# Editing a minibinder against a YecA family protein

## Target surface and starting design

The binder covered a surface of helices and loops on a YecA family protein from Roseobacteraceae. This surface combined nonpolar helical side chains, an acidic loop and the largely hydrophobic C-terminal end of the modelled chain.

Target sequence: MDQSDQELDRLNALLHALPAENMPMALSELDGYIVGVLACPEMIPPSEWLPQVWGETGEAEFPDQQSAEETVGAVMAHYNSVVEAITGSLWVEPIY

Starting minibinder, 64 residues: DNLHILDVVYIPLDEKTGKWVIGYVTIEKINLSSDPKEIQKFVDDYLREEFGPKEFKAYIYPVN

In silico complex, binder last:
């Protein structure tokens, strides 16, 4: 199993760990959603698209800082990988 | 003078619940530094002023 398969498996697990009552996106839904966001002629920043990932309310809560950072980081890493696959370059990058 | 717009995703501790949540803020800054370390400090200072001396993690995305 290569590294990208392991990263996708982990992202899938992190999405499944989100409260089911919020109806968070499954990995396949996230993929289609990101493609749709990138199809917009104007850049849609993470603050405008990320909340939908967590569910209908857009709210996410975590028991510790590490789990929050891992989940947000995994979603953003996947977003960046889709950007790279479509454009051949990264055009949205965290400065952090 | 150039107006810069930063899209910031941050992860503060909600002191009332003890849970870590995801917050979002758009920050405008005239003549923003090109140095990533100075940008990070500016954002950290902005968030600290807004939320006080609290634990948080911030992710910064330039919009323009």
């Amino acid at each position: 199993m290569d590294q990208s398969d392991q990263e996708l498996d982990r992202l899938n697990a992190l999405l499944h760990a989100l409260p089911a009552e919020n109806m968070p996106m499954a990995l396949s839904e996230l993929d289609g959603y990101i493609v749709g966001v990138l199809a917009c002629p104007e850049m849609i920043p993470p603050s405008e698209w990320l909340p939908q990932v967590w569910g209908e309310t857009g709210e996410a809560e975590f028991p510790d800082q590490q789990s929050a950072e891992e989940t947000v980081g995994a979603v953003m890493a996947h977003y960046n990988s889709v950007v790279e696959a479509i454009t051949g370059s990264l055009w949205v990058e965290p400065i952090y | 003078d150039n107006l810069h717009i930063l899209d910031v995703v941050y992860i503060p501790l909600d002191e009332k619940t003890g849970k870590w949540v995801i917050g979002y803020v758009t920050i405008e800054k005239i003549n923003l530094s090109s140095d990533p370390k100075e940008i990070q400090k500016f954002v950290d200072d902005y968030l600290r002023e807004e939320f006080g001396p609290k634990e948080f993690k911030a992710y910064i995305y330039p919009v323009n």

All structures were predicted and all effects came from comparing computed interface scores, so nothing was measured.

The binder engaged the target mainly through its four strands. Binder D7, V9 and Y24 met the target helix around S47 and L50, while binder residues 19 to 22 followed the target loop around E61. Binder I11 lay against target A68, E69 and V72, and strand 4 ran alongside the target's C-terminal residues. Each step edited the best design so far, called the parent.

## Step 1: P36Y/A58I

P36Y/A58I ranked far lower than the parent. Binder P36 in helix 1 and A58 in strand 4 had only grazed target I95 and Y96, respectively. The variant could not be placed reliably on the target. Larger side chains may have crowded this region or disturbed the binder's fold.

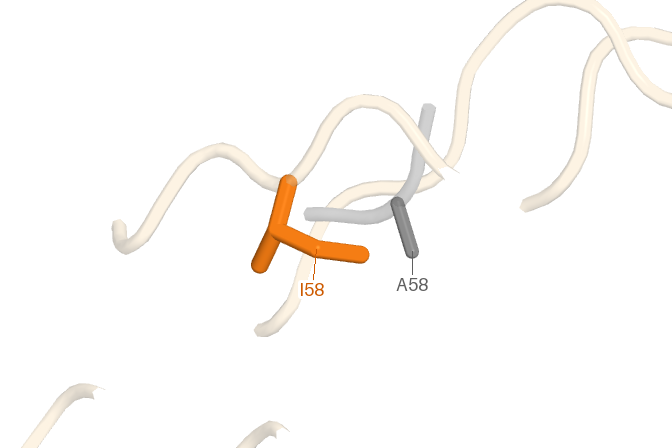
A58I is shown with the old side chain gray and the new one orange; target residues, blue in close-ups, are too distant to appear here. Each close-up shows one of several predicted models, with close polar atoms joined by dashes; the text follows the consensus of the predictions, so the two can differ.

## Step 2: Y24H/Y61P

Y24H/Y61P was predicted to weaken binding. In strand 3, binder H24 still met target S47 and L50 but lost the tyrosine's contact with P51 and hydrogen bond to W54. In strand 4, binder Y61 had occupied a pocket formed by target P46, M76, V92, E93 and P94, whereas proline reached only P46. Either loss could have mattered, and proline also suits strands poorly.

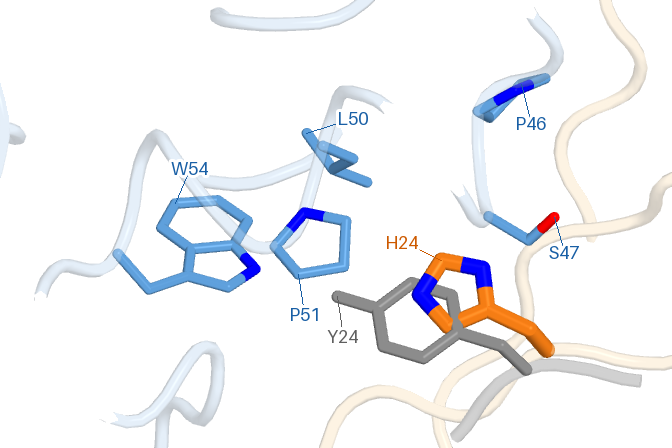
Y24H is shown with target P46, S47, L50, P51 and W54.

## Step 3: W20Y/K57Y

W20Y/K57Y greatly underperformed the parent in silico. Binder W20 in strand 2 had formed a backbone hydrogen bond with target F62 and rested against D64 and Q65, while binder K57 in strand 4 had touched target E69 and Y96. The predicted complex was too uncertain to show what either tyrosine did.

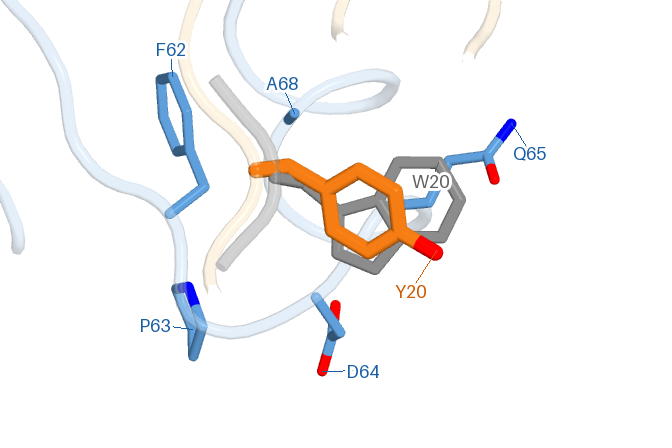
W20Y appears beside target F62, P63, D64, Q65 and A68.

## Step 4: Y24E/F56M

Predicted affinity was much lower with Y24E/F56M, and no dependable binding geometry emerged. Glutamate replaced a ring that had covered target L50 and P51, where a charge would probably be unwelcome. Binder F56 had only brushed target Q65, although replacing it might have affected the fold.

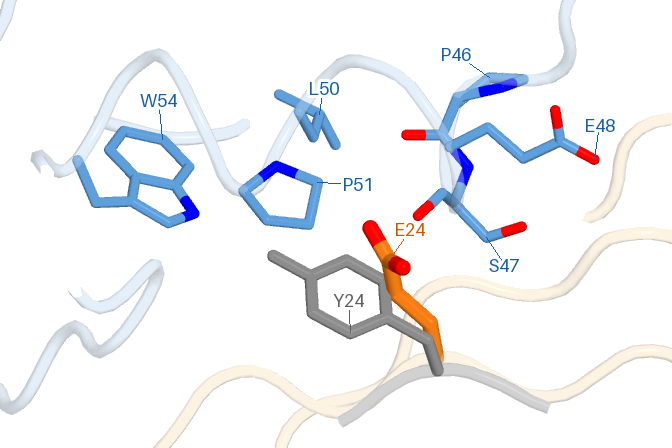
Y24E, laid onto the parent's pose, is shown with target S47, L50, P51 and W54.

## Step 5: P53L/Y61F

P53L/Y61F ranked higher and became the parent. Binder loop position 53 had no persistent target contact before or after, and binder F61 kept the tyrosine's contacts with target P46, M76, V92, E93 and P94. This mostly nonpolar pocket may prefer a ring without a hydroxyl, but the two edits were not separated.

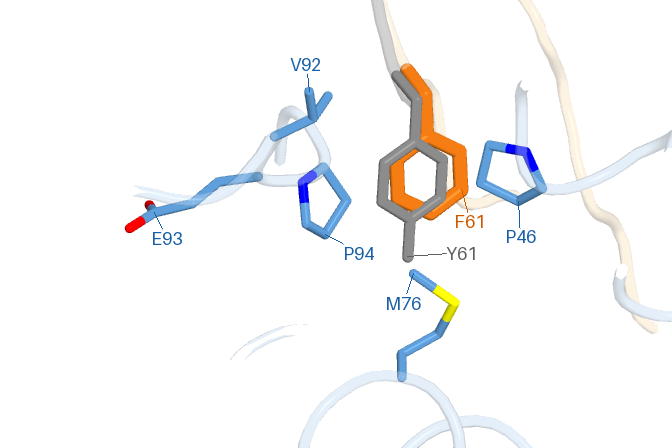
Y61F is shown among target P46, M76, V92, E93 and P94.

## Step 6: D7I/V21K

D7I/V21K was far inferior by the score. Binder D7 in strand 1 had hydrogen-bonded to both the backbone and side chain of target S47, whereas isoleucine retained only the contact with target P45. Binder loop residue K21 gained a salt bridge to target E61, which plausibly failed to make up for the lost hydrogen bonds.

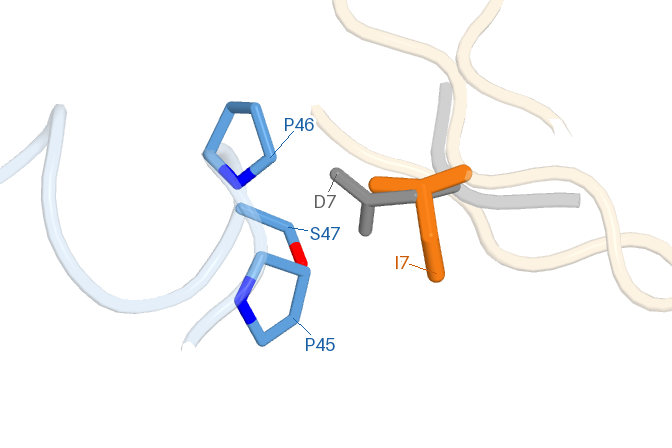
D7I is shown with target P45, P46 and S47.

## Step 7: Y24Q/K57W

Y24Q/K57W was predicted to weaken binding greatly. Binder W57 spread across target Q65, E69, V72 and Y96 and hydrogen-bonded to E69, and new polar contacts formed elsewhere. However, binder Q24 lost target L50, P51 and W54, keeping only S47. The added contacts apparently could not replace those of the tyrosine, though the tryptophan may have carried its own cost.

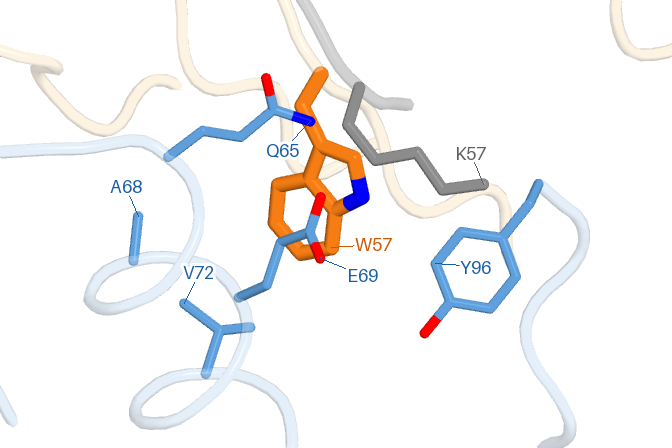
K57W appears with target Q65, A68, E69, V72 and Y96.

## Step 8: K19L/V21T/V63L

K19L/V21T/V63L outperformed the parent in silico and was carried forward. Binder L19 settled against target E61, which lysine had only skimmed, while binder T21 touched it more lightly than valine had. Near the binder's C-terminus, L63 made firmer contact with target M43 and P45. Closer packing by either leucine could explain the gain.

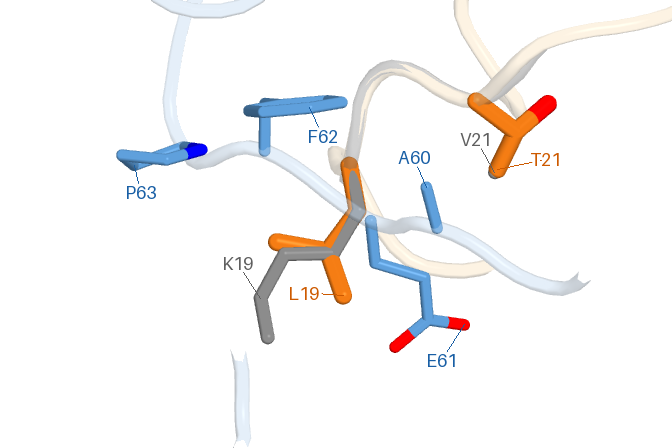
K19L and V21T are shown along target A60, E61, F62 and P63.

## Step 9: I60F/L63Q

I60F/L63Q left predicted affinity about unchanged, so the parent was retained. Binder position 60 in strand 4 lost its backbone hydrogen bond to target I95, and binder Q63 kept target P45 but not M43. The contacts did not explain why these losses were tolerated.

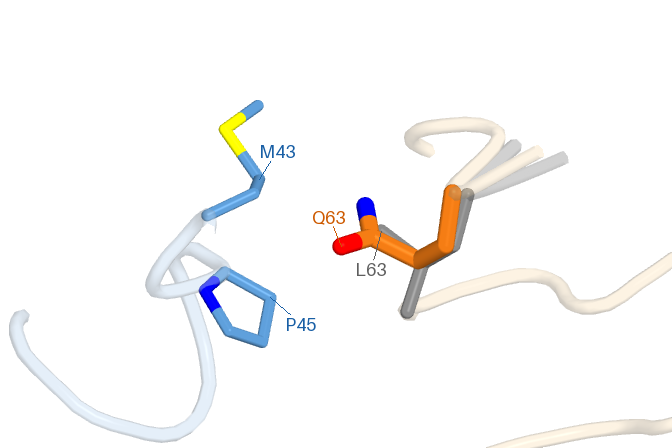
L63Q is shown beside target M43 and P45.

## Step 10: Y24T/I60M

Y24T/I60M ranked far lower. Binder M60 preserved the backbone bond to target I95 and added packing there. Binder T24 hydrogen-bonded to the backbone of target S47 but no longer reached L50, P51 or W54, making the missing ring the likelier cause.

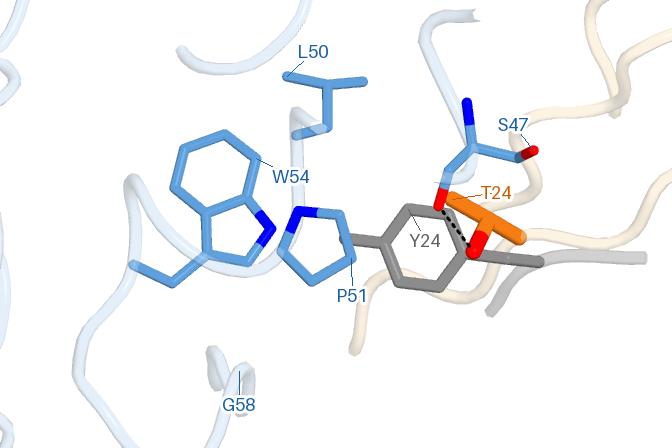
Y24T appears with target S47, L50, P51, W54 and G58.

## Step 11: T26I/K57R/Y59E

With T26I/K57R/Y59E, predicted affinity was lower. Binder position 26 stayed at the fringe of target S47, and binder R57 met target E69 as lysine had. Binder Y59 in strand 4 had rested on target P94, whereas glutamate found no lasting partner, suggesting that a carboxylate suited this nonpolar area poorly.

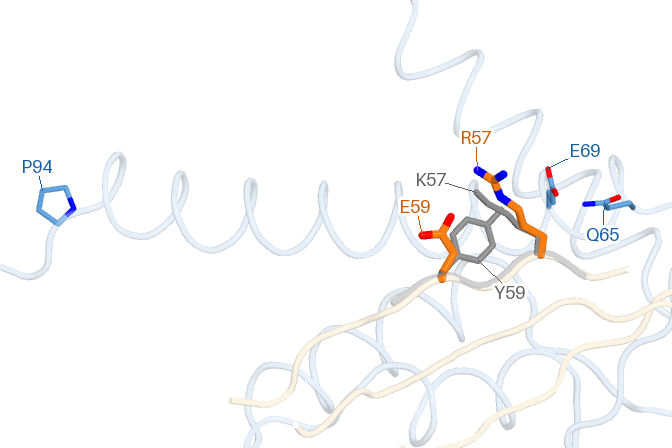
K57R and Y59E are shown with target Q65, E69 and P94.

## Step 12: W20Y/L63F

W20Y/L63F underperformed in silico by a wide margin. Binder Y20 kept the interactions with target F62, D64 and Q65, and binder F63 still covered target M43 and P45. Binder I11 lost target V72, but the contacts hardly accounted for so large a drop. W20Y had also featured in step 3, hinting that the larger indole ring mattered.

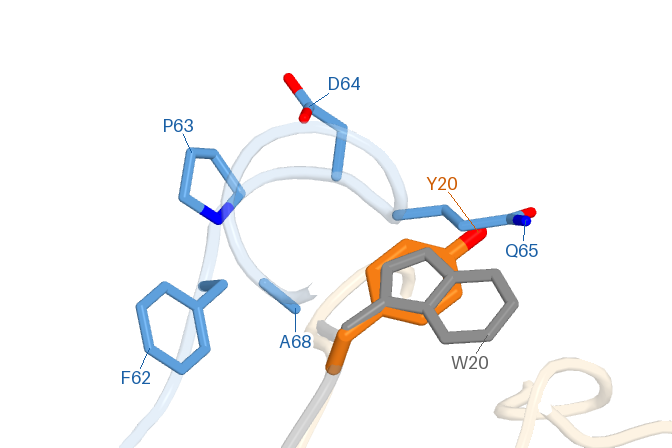
W20Y is shown against target F62, P63, D64, Q65 and A68.

## Step 13: H4K/Y59I

H4K/Y59I was predicted to strengthen binding and became the parent. Neither residue at binder position 4 engaged the target consistently. Binder I59 exchanged the tyrosine's contact with target P94 for V72 and Y96, while binder I11 and I22 lost target V72. Binder K57 gained contacts with target Q65 and Y96, including a hydrogen bond to the Y96 backbone. The compact, strand-favoring isoleucine may have seated strand 4 better, although H4K could have contributed.

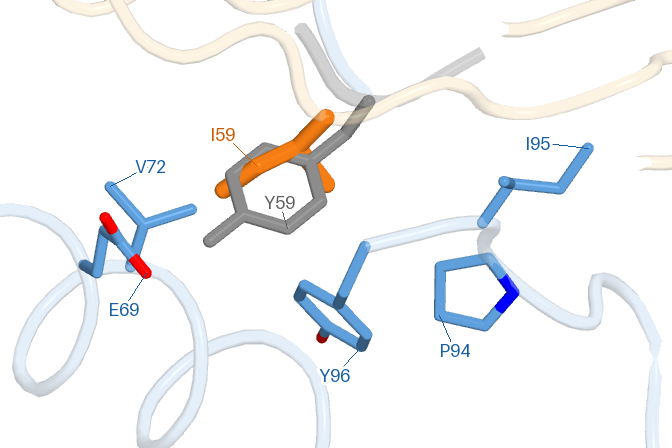
Y59I appears with target E69, V72, P94, I95 and Y96.

## Step 14: I11W/F61Y/P62I

I11W/F61Y/P62I was inferior by the score. Binder W11 in strand 1 reached target V72, binder Y61 lost target V92, and binder I62 stayed on target I95. Despite gains elsewhere, binder I59 lost target V72 and binder K57 lost target Y96. The bulky tryptophan or the restored hydroxyl may have shifted strand 4.

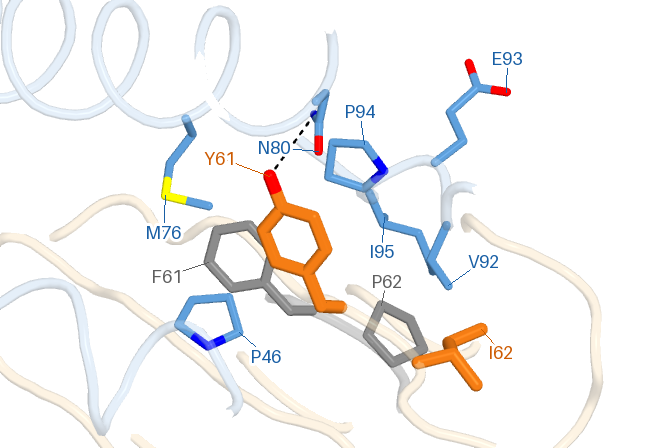
F61Y and P62I are shown with target P46, M76, V92, P94 and I95.

## Step 15: D7E/I11H

D7E/I11H gave much lower predicted affinity. Binder E7 kept the hydrogen bonds to target S47 and binder H11 added target V72, but binder K57 came away from target E69 and Y96. The local contacts offered little explanation; the longer acid or the polar ring may have altered how the sheet sat.

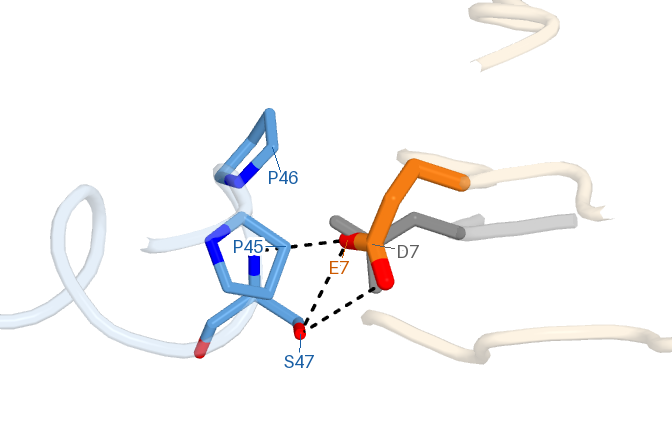
D7E appears beside target P45, P46 and S47.

## Step 16: A58S/F61L

A58S/F61L ranked lower than the parent. Binder S58 lost alanine's marginal contact with target I95 and Y96. Binder L61 kept target P46 and M76 and gained L50 but lost V92 and P94, suggesting that leucine could not span the pocket as a ring did.

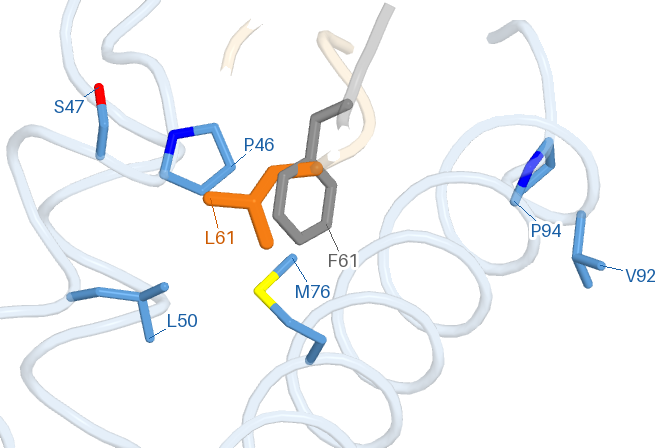
F61L is shown among target P46, L50, M76, V92 and P94.

## Step 17: T21V/I59L

T21V/I59L was predicted to weaken binding sharply. The binder adopted a different pose, with its V21 against target V72 instead of near A60 and E61. Binder L59 met target E69 and V72 but not Y96. These conservative edits may have destabilized the parent's arrangement, though their roles could not be separated.

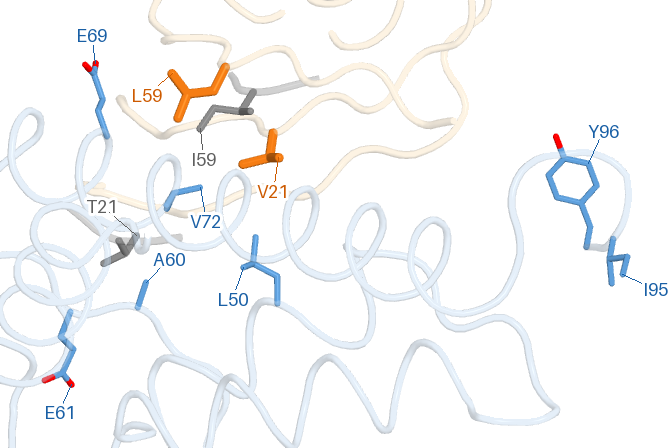
I59L and T21V are shown with target A60, E61, E69, V72 and Y96.

## The resulting design

The best design came from step 13 and carried H4K/K19L/V21T/P53L/Y59I/Y61F/V63L. It ranked far higher than the start, and its interface was predicted with confidence.

Final sequence: DNLKILDVVYIPLDEKTGLWTIGYVTIEKINLSSDPKEIQKFVDDYLREEFGLKEFKAIIFPLN

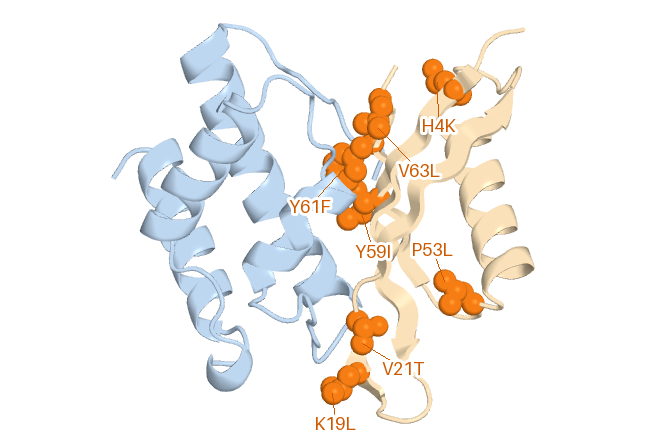
The final complex is shown with the target pale blue, the binder pale orange and the side chains that differ from the start as orange spheres.

## What the predictions favored

Because every step combined edits, the preferences at single positions remained inferences. Around target S47, the predictions favored a short hydrogen-bond acceptor, aspartate, at binder position 7, and tyrosine at position 24 to cover target P51 and hydrogen-bond to W54. Along the acidic target loop, they favored binder W20, with its backbone paired to target F62, flanked by binder L19 and T21. Binder V9 and I22 supplied nonpolar contacts but were never varied.

On strand 4, they favored phenylalanine at binder position 61 for the pocket lined by target P46, M76, V92 and P94. They also favored isoleucine at binder position 59 against target V72 and Y96, and the long, flexible binder K57 reaching the backbone of target Y96. Binder I11 and L63 added aliphatic packing, although positions 60 and 63 tolerated a joint change.

The changes to avoid were those found in lower-ranked variants: replacing binder D7, W20 or Y24, putting a ring at position 11 or 57, enlarging 36 and 58 together, placing glutamate or leucine at 59, and removing the aromatic ring at 61. A new salt bridge or a larger side chain did not reliably raise predicted affinity.